The target was the DNA repair protein RadC from Flavobacteriaceae, possibly a single domain of it.

Target sequence: MFYQNWDIDQLYLQESFKVMLLNNANRVKGIFEVSKGGITGTLVDVRIIFGVALKSMTTAMILAHNHPSGTLKPSMPDRTLTVKIQKAAEFLDIKLLDHLIISPYSEYFSFADEGIL

Starting nanobody, numbered sequentially along the chain: QVQLVESGGGLVQAGGSLRLSCAASESLSSILFMGWFRQAPGPEREFVATIYIRGGTAYYRNSVKGRFTISRDNAKNTVYLQMNNMKPEDTAVYYCAALPLSDLFSPDDYPYWGQGTQVTVSS

Co-folded model of the target and the binder:
Amino acid sequence: MFYQNWDIDQLYLQESFKVMLLNNANRVKGIFEVSKGGITGTLVDVRIIFGVALKSMTTAMILAHNHPSGTLKPSMPDRTLTVKIQKAAEFLDIKLLDHLIISPYSEYFSFADEGIL
Amino acid sequence: QVQLVESGGGLVQAGGSLRLSCAASESLSSILFMGWFRQAPGPEREFVATIYIRGGTAYYRNSVKGRFTISRDNAKNTVYLQMNNMKPEDTAVYYCAALPLSDLFSPDDYPYWGQGTQVTVSS
């Protein structure tokens, strides 16, 4: 399986949005699925993300979601959501390390690689 | 199946400097984190430094902050640990470790490890 926490068949079928939550120094990973998409795409509630992050003593996070089509370019909603999460994280002393868009074809886009994070 | 090869270990006087290298068998673009751990005589490997490859954000054990610097060279698929002002307590076998993108949600923080390189600091 290309991605261990991701069902490979689901990478082809539907969008989902996951957050990797990282504490300081010890790098304890928690994985939180925020949503699964329907016909119109993935719904993400920023309040739920930070509610979980604060209860988990999170100091850094990585966002990840998939595009079943294989398209890697972030949409305008993807960009807007990323900026919103980044700003909220800054106020809470949480570092947003990256937002990864993943294809079923073992390819990805990284906001950090492109300098937009 | 990332393979990691450390080099640059050896003997150094207290106060001296040494640079470790860790060459990865695949592009650093496919790796999220690379880091250094060390094991002195005793029960456990201890964290030294890690770098998030995509932003260059680095994290250090408190006892090495200001003395050690982790960096990467994407063209050479290599991560470095520059160790300055070395002390006898830095004597250990140093291991390189990696978390590839394909293992992003693995329960293991670092599923891949090198064989280690000995660093000895004489007083």

All structures and outcomes were computed, and none was measured in an experiment.

## Trial 1: F33V

The first substitution was F33V in the binder's CDR1, where the phenylalanine had packed against target I62 and L97. Predicted affinity turned out far lower. The variant could not be placed on the target with confidence, so its contacts were unknown. Valine was probably too short to replace the ring on this hydrophobic patch. The starting design remained the parent, the best design so far and the basis for the next trial.

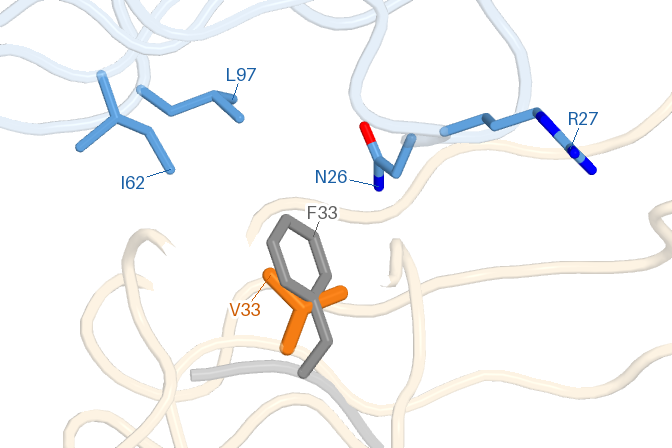
F33V near target N26, R27, I62 and L97, with the old side chain gray, the new one orange and target residues blue. In every panel, a dashed line is a polar contact in that particular model; the description keeps to bonds found in a majority of the models.

## Trial 2: L99R

L99R changed a CDR3 leucine that had only grazed target K29. In simulations of the complex, the variant was predicted to bind more favorably than the parent. The arginine merely brushed target M20 and V28, but binder L32, F33 and T50 gained packing on target I62, N26 and A25, respectively. The benefit may have been an indirect effect on how the loops sat. L99R was carried forward.

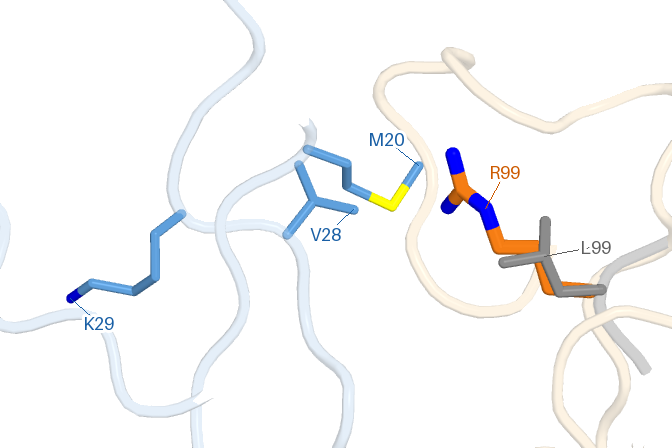
L99R near target M20, V28 and K29.

## Trial 3: Y59E

Y59E replaced a CDR2 tyrosine that lay against target N24 and N26 in the parent. The variant was a stronger predicted hit. The glutamate packed on target K95 and formed a salt bridge with it, and binder F33, F47 and Y110 gained packing, although binder D109 lost a hydrogen bond. An acid likely suited this spot because it could pair with the lysine. Y59E was kept.

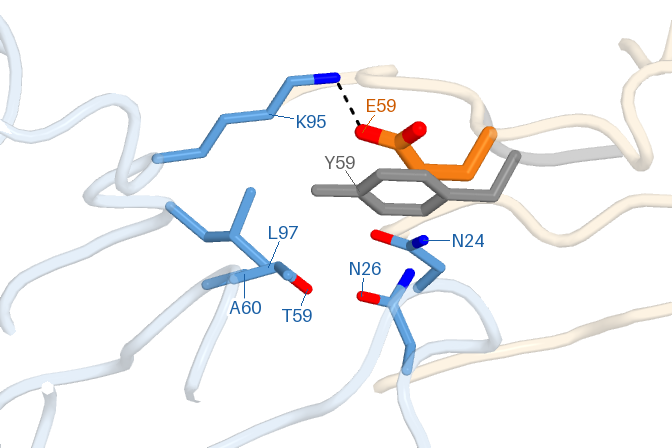
Y59E near target N24, N26, K95 and L97.

## Trial 4: R99K

R99K exchanged one positive CDR3 side chain for another, where the arginine had been in only faint contact with target V28. The change boosted modelled binding. The lysine hardly touched target M20 and V28, but binder T50, F105 and D109 gained hydrogen bonds to target N26, N5 and V28, respectively, while some packing on target R27 disappeared. Again the effect seemed indirect. This variant became the parent.

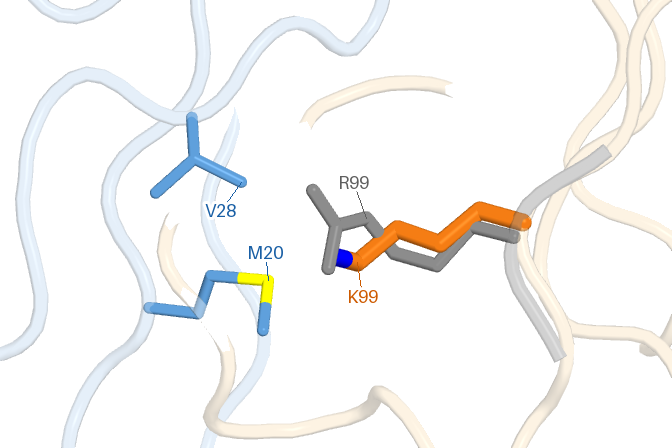
R99K near target M20 and V28.

## Trial 5: E59S and D109W

E59S and D109W were made together. Binder E59 had packed on target N24 and paired with K95, while D109 in CDR3 had packed on target R27 and hydrogen-bonded to the V28 backbone. Predicted affinity fell. The new residues kept the packing but lost the salt bridge and the hydrogen bond. Either loss could have been responsible, and neither substitution was retained.

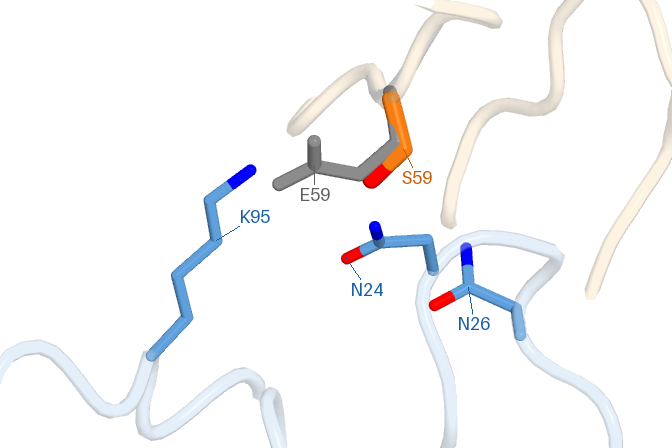
E59S near target N24, N26 and K95.

## Trial 6: G55D

G55D added a side chain to a CDR2 glycine that had just reached target A112, in a helix. The variant was predicted to bind less favorably than the parent and was dropped. The aspartate only skimmed target L97 and A112, so contacts did not explain the result. The loop may have needed glycine's flexibility, or the acid may have been repelled by target D113.

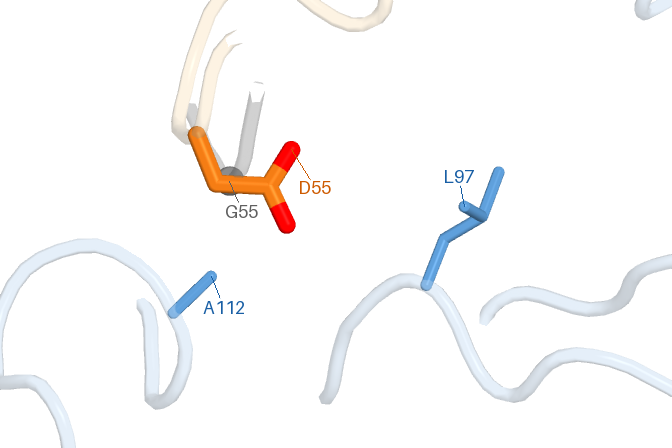
G55D near target L97 and A112.

## Trial 7: T50Q

T50Q lengthened a CDR2 residue that had packed on target A25 and N26 and hydrogen-bonded to N26. This was predicted to be a much weaker hit than the parent. The glutamine bonded to the backbone of target N26 but no longer packed on A25, whose backbone also lost a hydrogen bond from binder Y110. The longer side chain probably fitted poorly against this target loop, and threonine stayed.

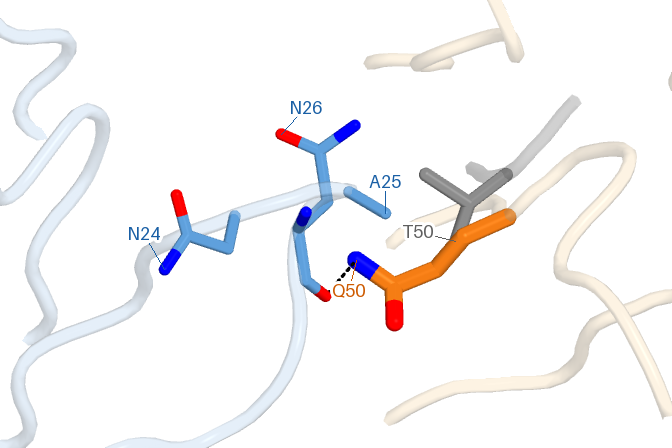
T50Q near target N24, A25 and N26.

## Trial 8: S102I and D109Q

S102I and D109Q both altered CDR3. The serine had packed on target F2, and the aspartate had contacted target R27 and the V28 backbone. Swapped into the parent, the pair impaired computed binding. The isoleucine only brushed target M1 through Q4, whereas the glutamine kept the backbone hydrogen bond and packed on R27 and V28. Looser packing or the lost negative charge beside target R27 could have mattered. Both were discarded.

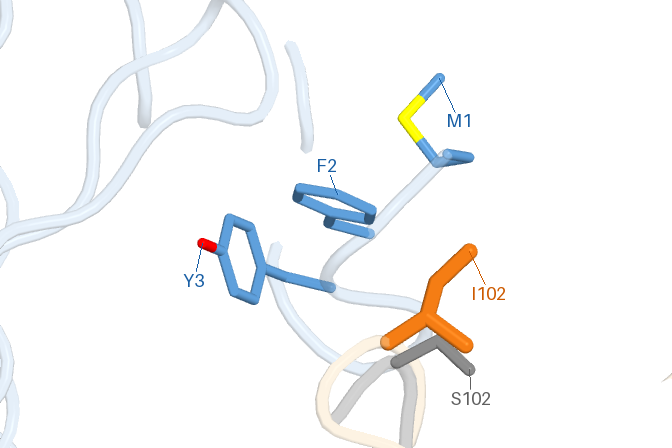
S102I near target M1, F2 and Y3.

## Trial 9: L32F

L32F enlarged a CDR1 leucine that had rested on target I62, in a strand. Predicted affinity dropped sharply. The ring packed on target L100 instead, binder F33 lost target L22, and binder T50 lost its hydrogen bond to target N26. The extra bulk likely displaced neighboring contacts, so leucine was retained.

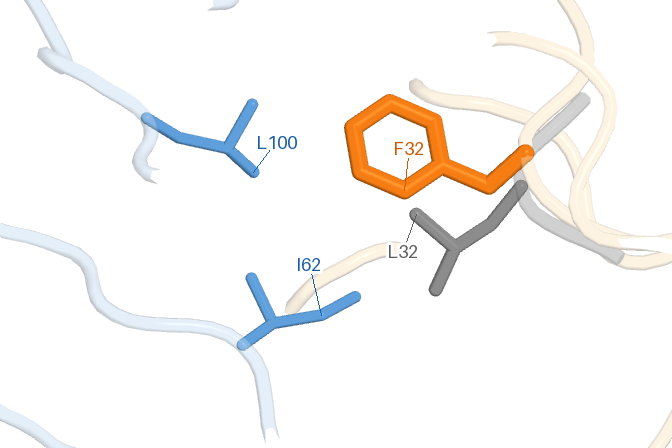
L32F near target I62 and L100.

## Trial 10: F105L

F105L replaced a CDR3 ring that had packed on target W6, K18, I31 and A64, while its backbone hydrogen-bonded to target N5. In simulations, the variant's predicted binding was less favorable than the parent's. The leucine kept three packing partners but lost A64 and the hydrogen bond. It may have given up contact without offering a polar interaction in return. The parent was unchanged.

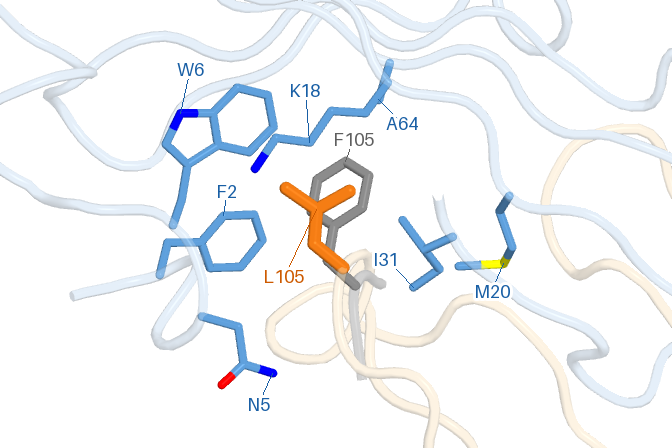
F105L near target N5, W6, K18, I31 and A64.

## Trial 11: S102R

S102R put a long, charged side chain in place of the CDR3 serine that had packed on target F2. The predicted hit was comparable to the parent. The arginine still packed on F2, and its backbone hydrogen-bonded to that of target Q4. Its charge found no partner, which may explain why little changed. It was not carried forward.

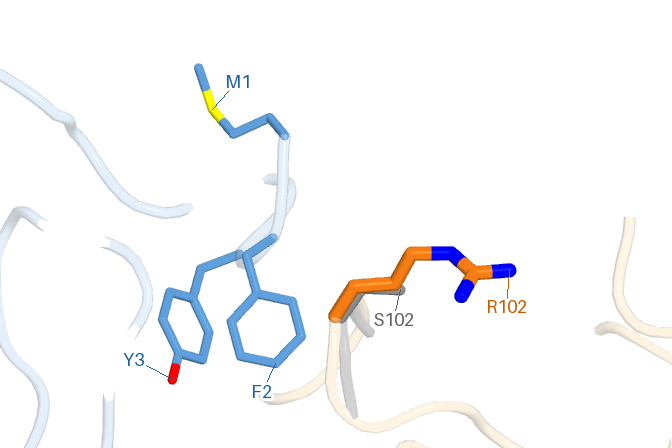
S102R near target M1, F2 and Y3.

## Trial 12: F33T and L104F

F33T and L104F were combined. Binder F33 had covered target L22, N26, I62 and L97, and L104 in CDR3 had packed on target L100. The pair severely impaired modelled binding and was set aside. The new phenylalanine reached target M20, I62, A64 and L100, but the threonine scarcely touched N26. Given trial 1, losing the ring at position 33 was the likelier cause, though L104F was never tested alone.

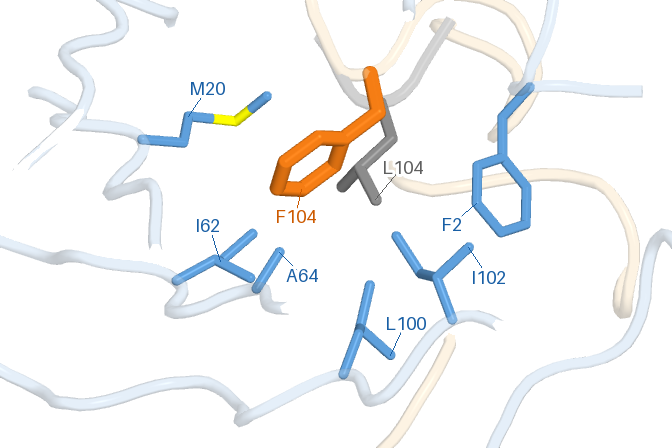
L104F near target M20, I62, A64 and L100.

## Trial 13: A58K and L104Q

A58K changed a CDR2 alanine at the edge of target K95, and L104Q changed the leucine packed on target L100. Predicted affinity came out far lower. The lysine stayed marginal, the glutamine held no consistent target contact, and binder S102 and F105 lost packing. A polar group facing hydrophobic strands may have loosened CDR3, although repulsion between the two lysines could also have contributed. Neither was kept.

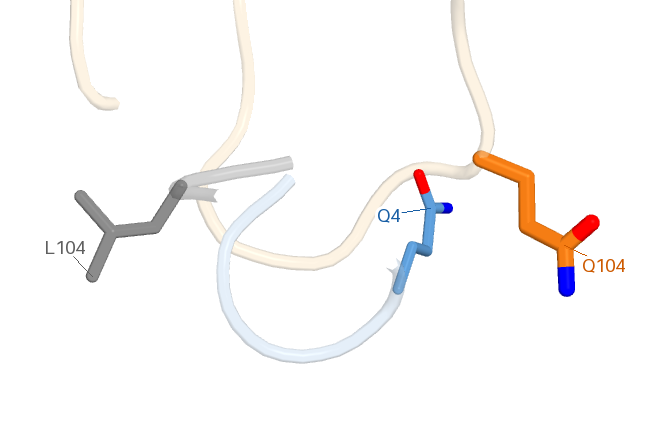
L104Q near target Q4, with the old binder laid onto the new pose.

## Trial 14: F105N and P107S

F105N and P107S were made together in CDR3. The phenylalanine had contacted target N5, W6, K18, I31 and A64, and the proline had lightly touched target N5, V28 and I31. The variant was predicted to bind more favorably than the parent. The asparagine packed on target W6 and K18 and hydrogen-bonded to K18 and the N5 backbone, while the serine remained peripheral. These bonds, which a leucine side chain could not make, may have offset the lost packing, or removing proline may have relaxed the loop. Both substitutions entered the parent.

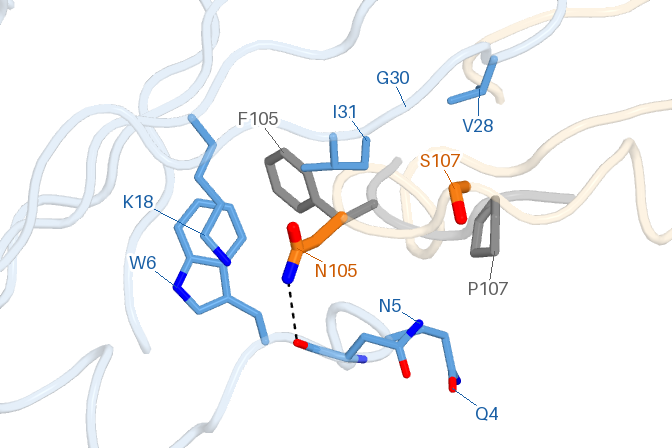
F105N and P107S near target N5, W6, K18, V28, G30 and I31.

## Trial 15: Y52S

Y52S shortened a CDR2 tyrosine that had packed on target I62, L97 and D98 and hydrogen-bonded to D98. The result was a far weaker predicted hit. The serine made only glancing contact with target N26 and L97. Tyrosine probably served both to cover the hydrophobic patch and to carry a hydroxyl out to the aspartate, and it was retained.

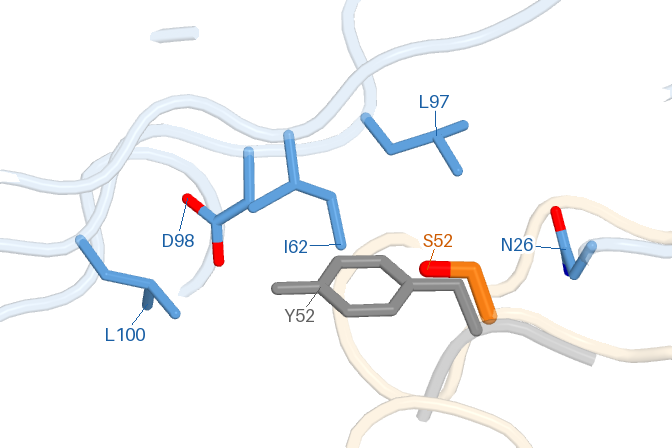
Y52S near target N26, I62, L97 and D98.

## Trial 16: T57V

T57V replaced a CDR2 threonine that had packed on target L97. The change left computed binding about the same. The similarly shaped valine also packed on L97, suggesting that the hydroxyl mattered little, although binder L101 and S102 lost contact with target M1. The parent stood.

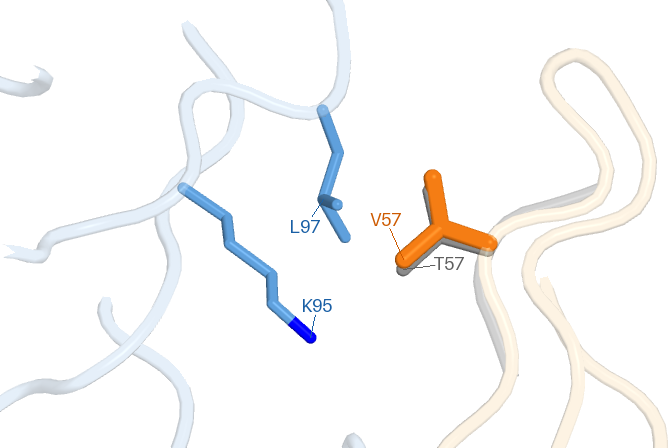
T57V near target K95 and L97.

## Trial 17: R54G

R54G removed a CDR2 side chain that had packed on target Y108 and D113, hydrogen-bonded to the first and formed a salt bridge with the second. Predicted affinity was much lower. Glycine barely reached target A112 and D113, and binder E59, L101 and L104 each lost a contact. The arginine had likely anchored this edge of the interface, and it stayed.

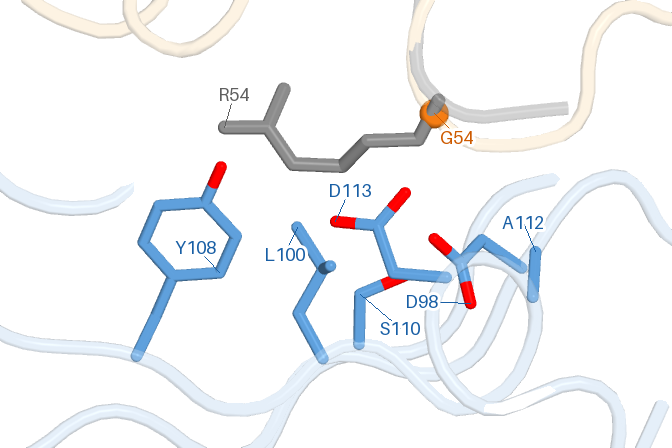
R54G near target Y108, A112 and D113.

## The final design

The best design came from trial 14 and carried Y59E, L99K, F105N and P107S. It was predicted to bind far better than the starting nanobody, with a confidently modelled interface.

Final sequence: QVQLVESGGGLVQAGGSLRLSCAASESLSSILFMGWFRQAPGPEREFVATIYIRGGTAEYRNSVKGRFTISRDNAKNTVYLQMNNMKPEDTAVYYCAAKPLSDLNSSDDYPYWGQGTQVTVSS

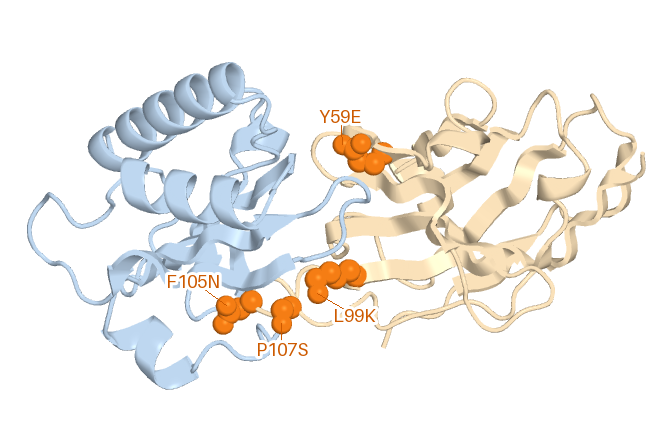
The final complex, with the target pale blue, the binder pale orange and side chains that differ from the start as orange spheres.

## What the target wants

The predictions favored aromatic residues at binder positions 33 and 52 over target I62 and L97, with leucine at 32 beside them and a compact threonine at 50 against target A25 and N26. They favored complementary charges around this core: binder R54 for target D113, and binder E59 for target K95.

In CDR3, the models preferred lysine at 99 and asparagine at 105, facing target N5 and K18, together with serine at 107. Leucine at 104, on target L100, and aspartate at 109, beside target R27, also looked worth keeping, though both were varied only alongside other substitutions. Valine at binder position 57 and arginine at 102 were tolerated.

The predictions argued against shrinking binder F33, Y52 or R54, enlarging L32 or T50, and placing aspartate at 55 or leucine at 105.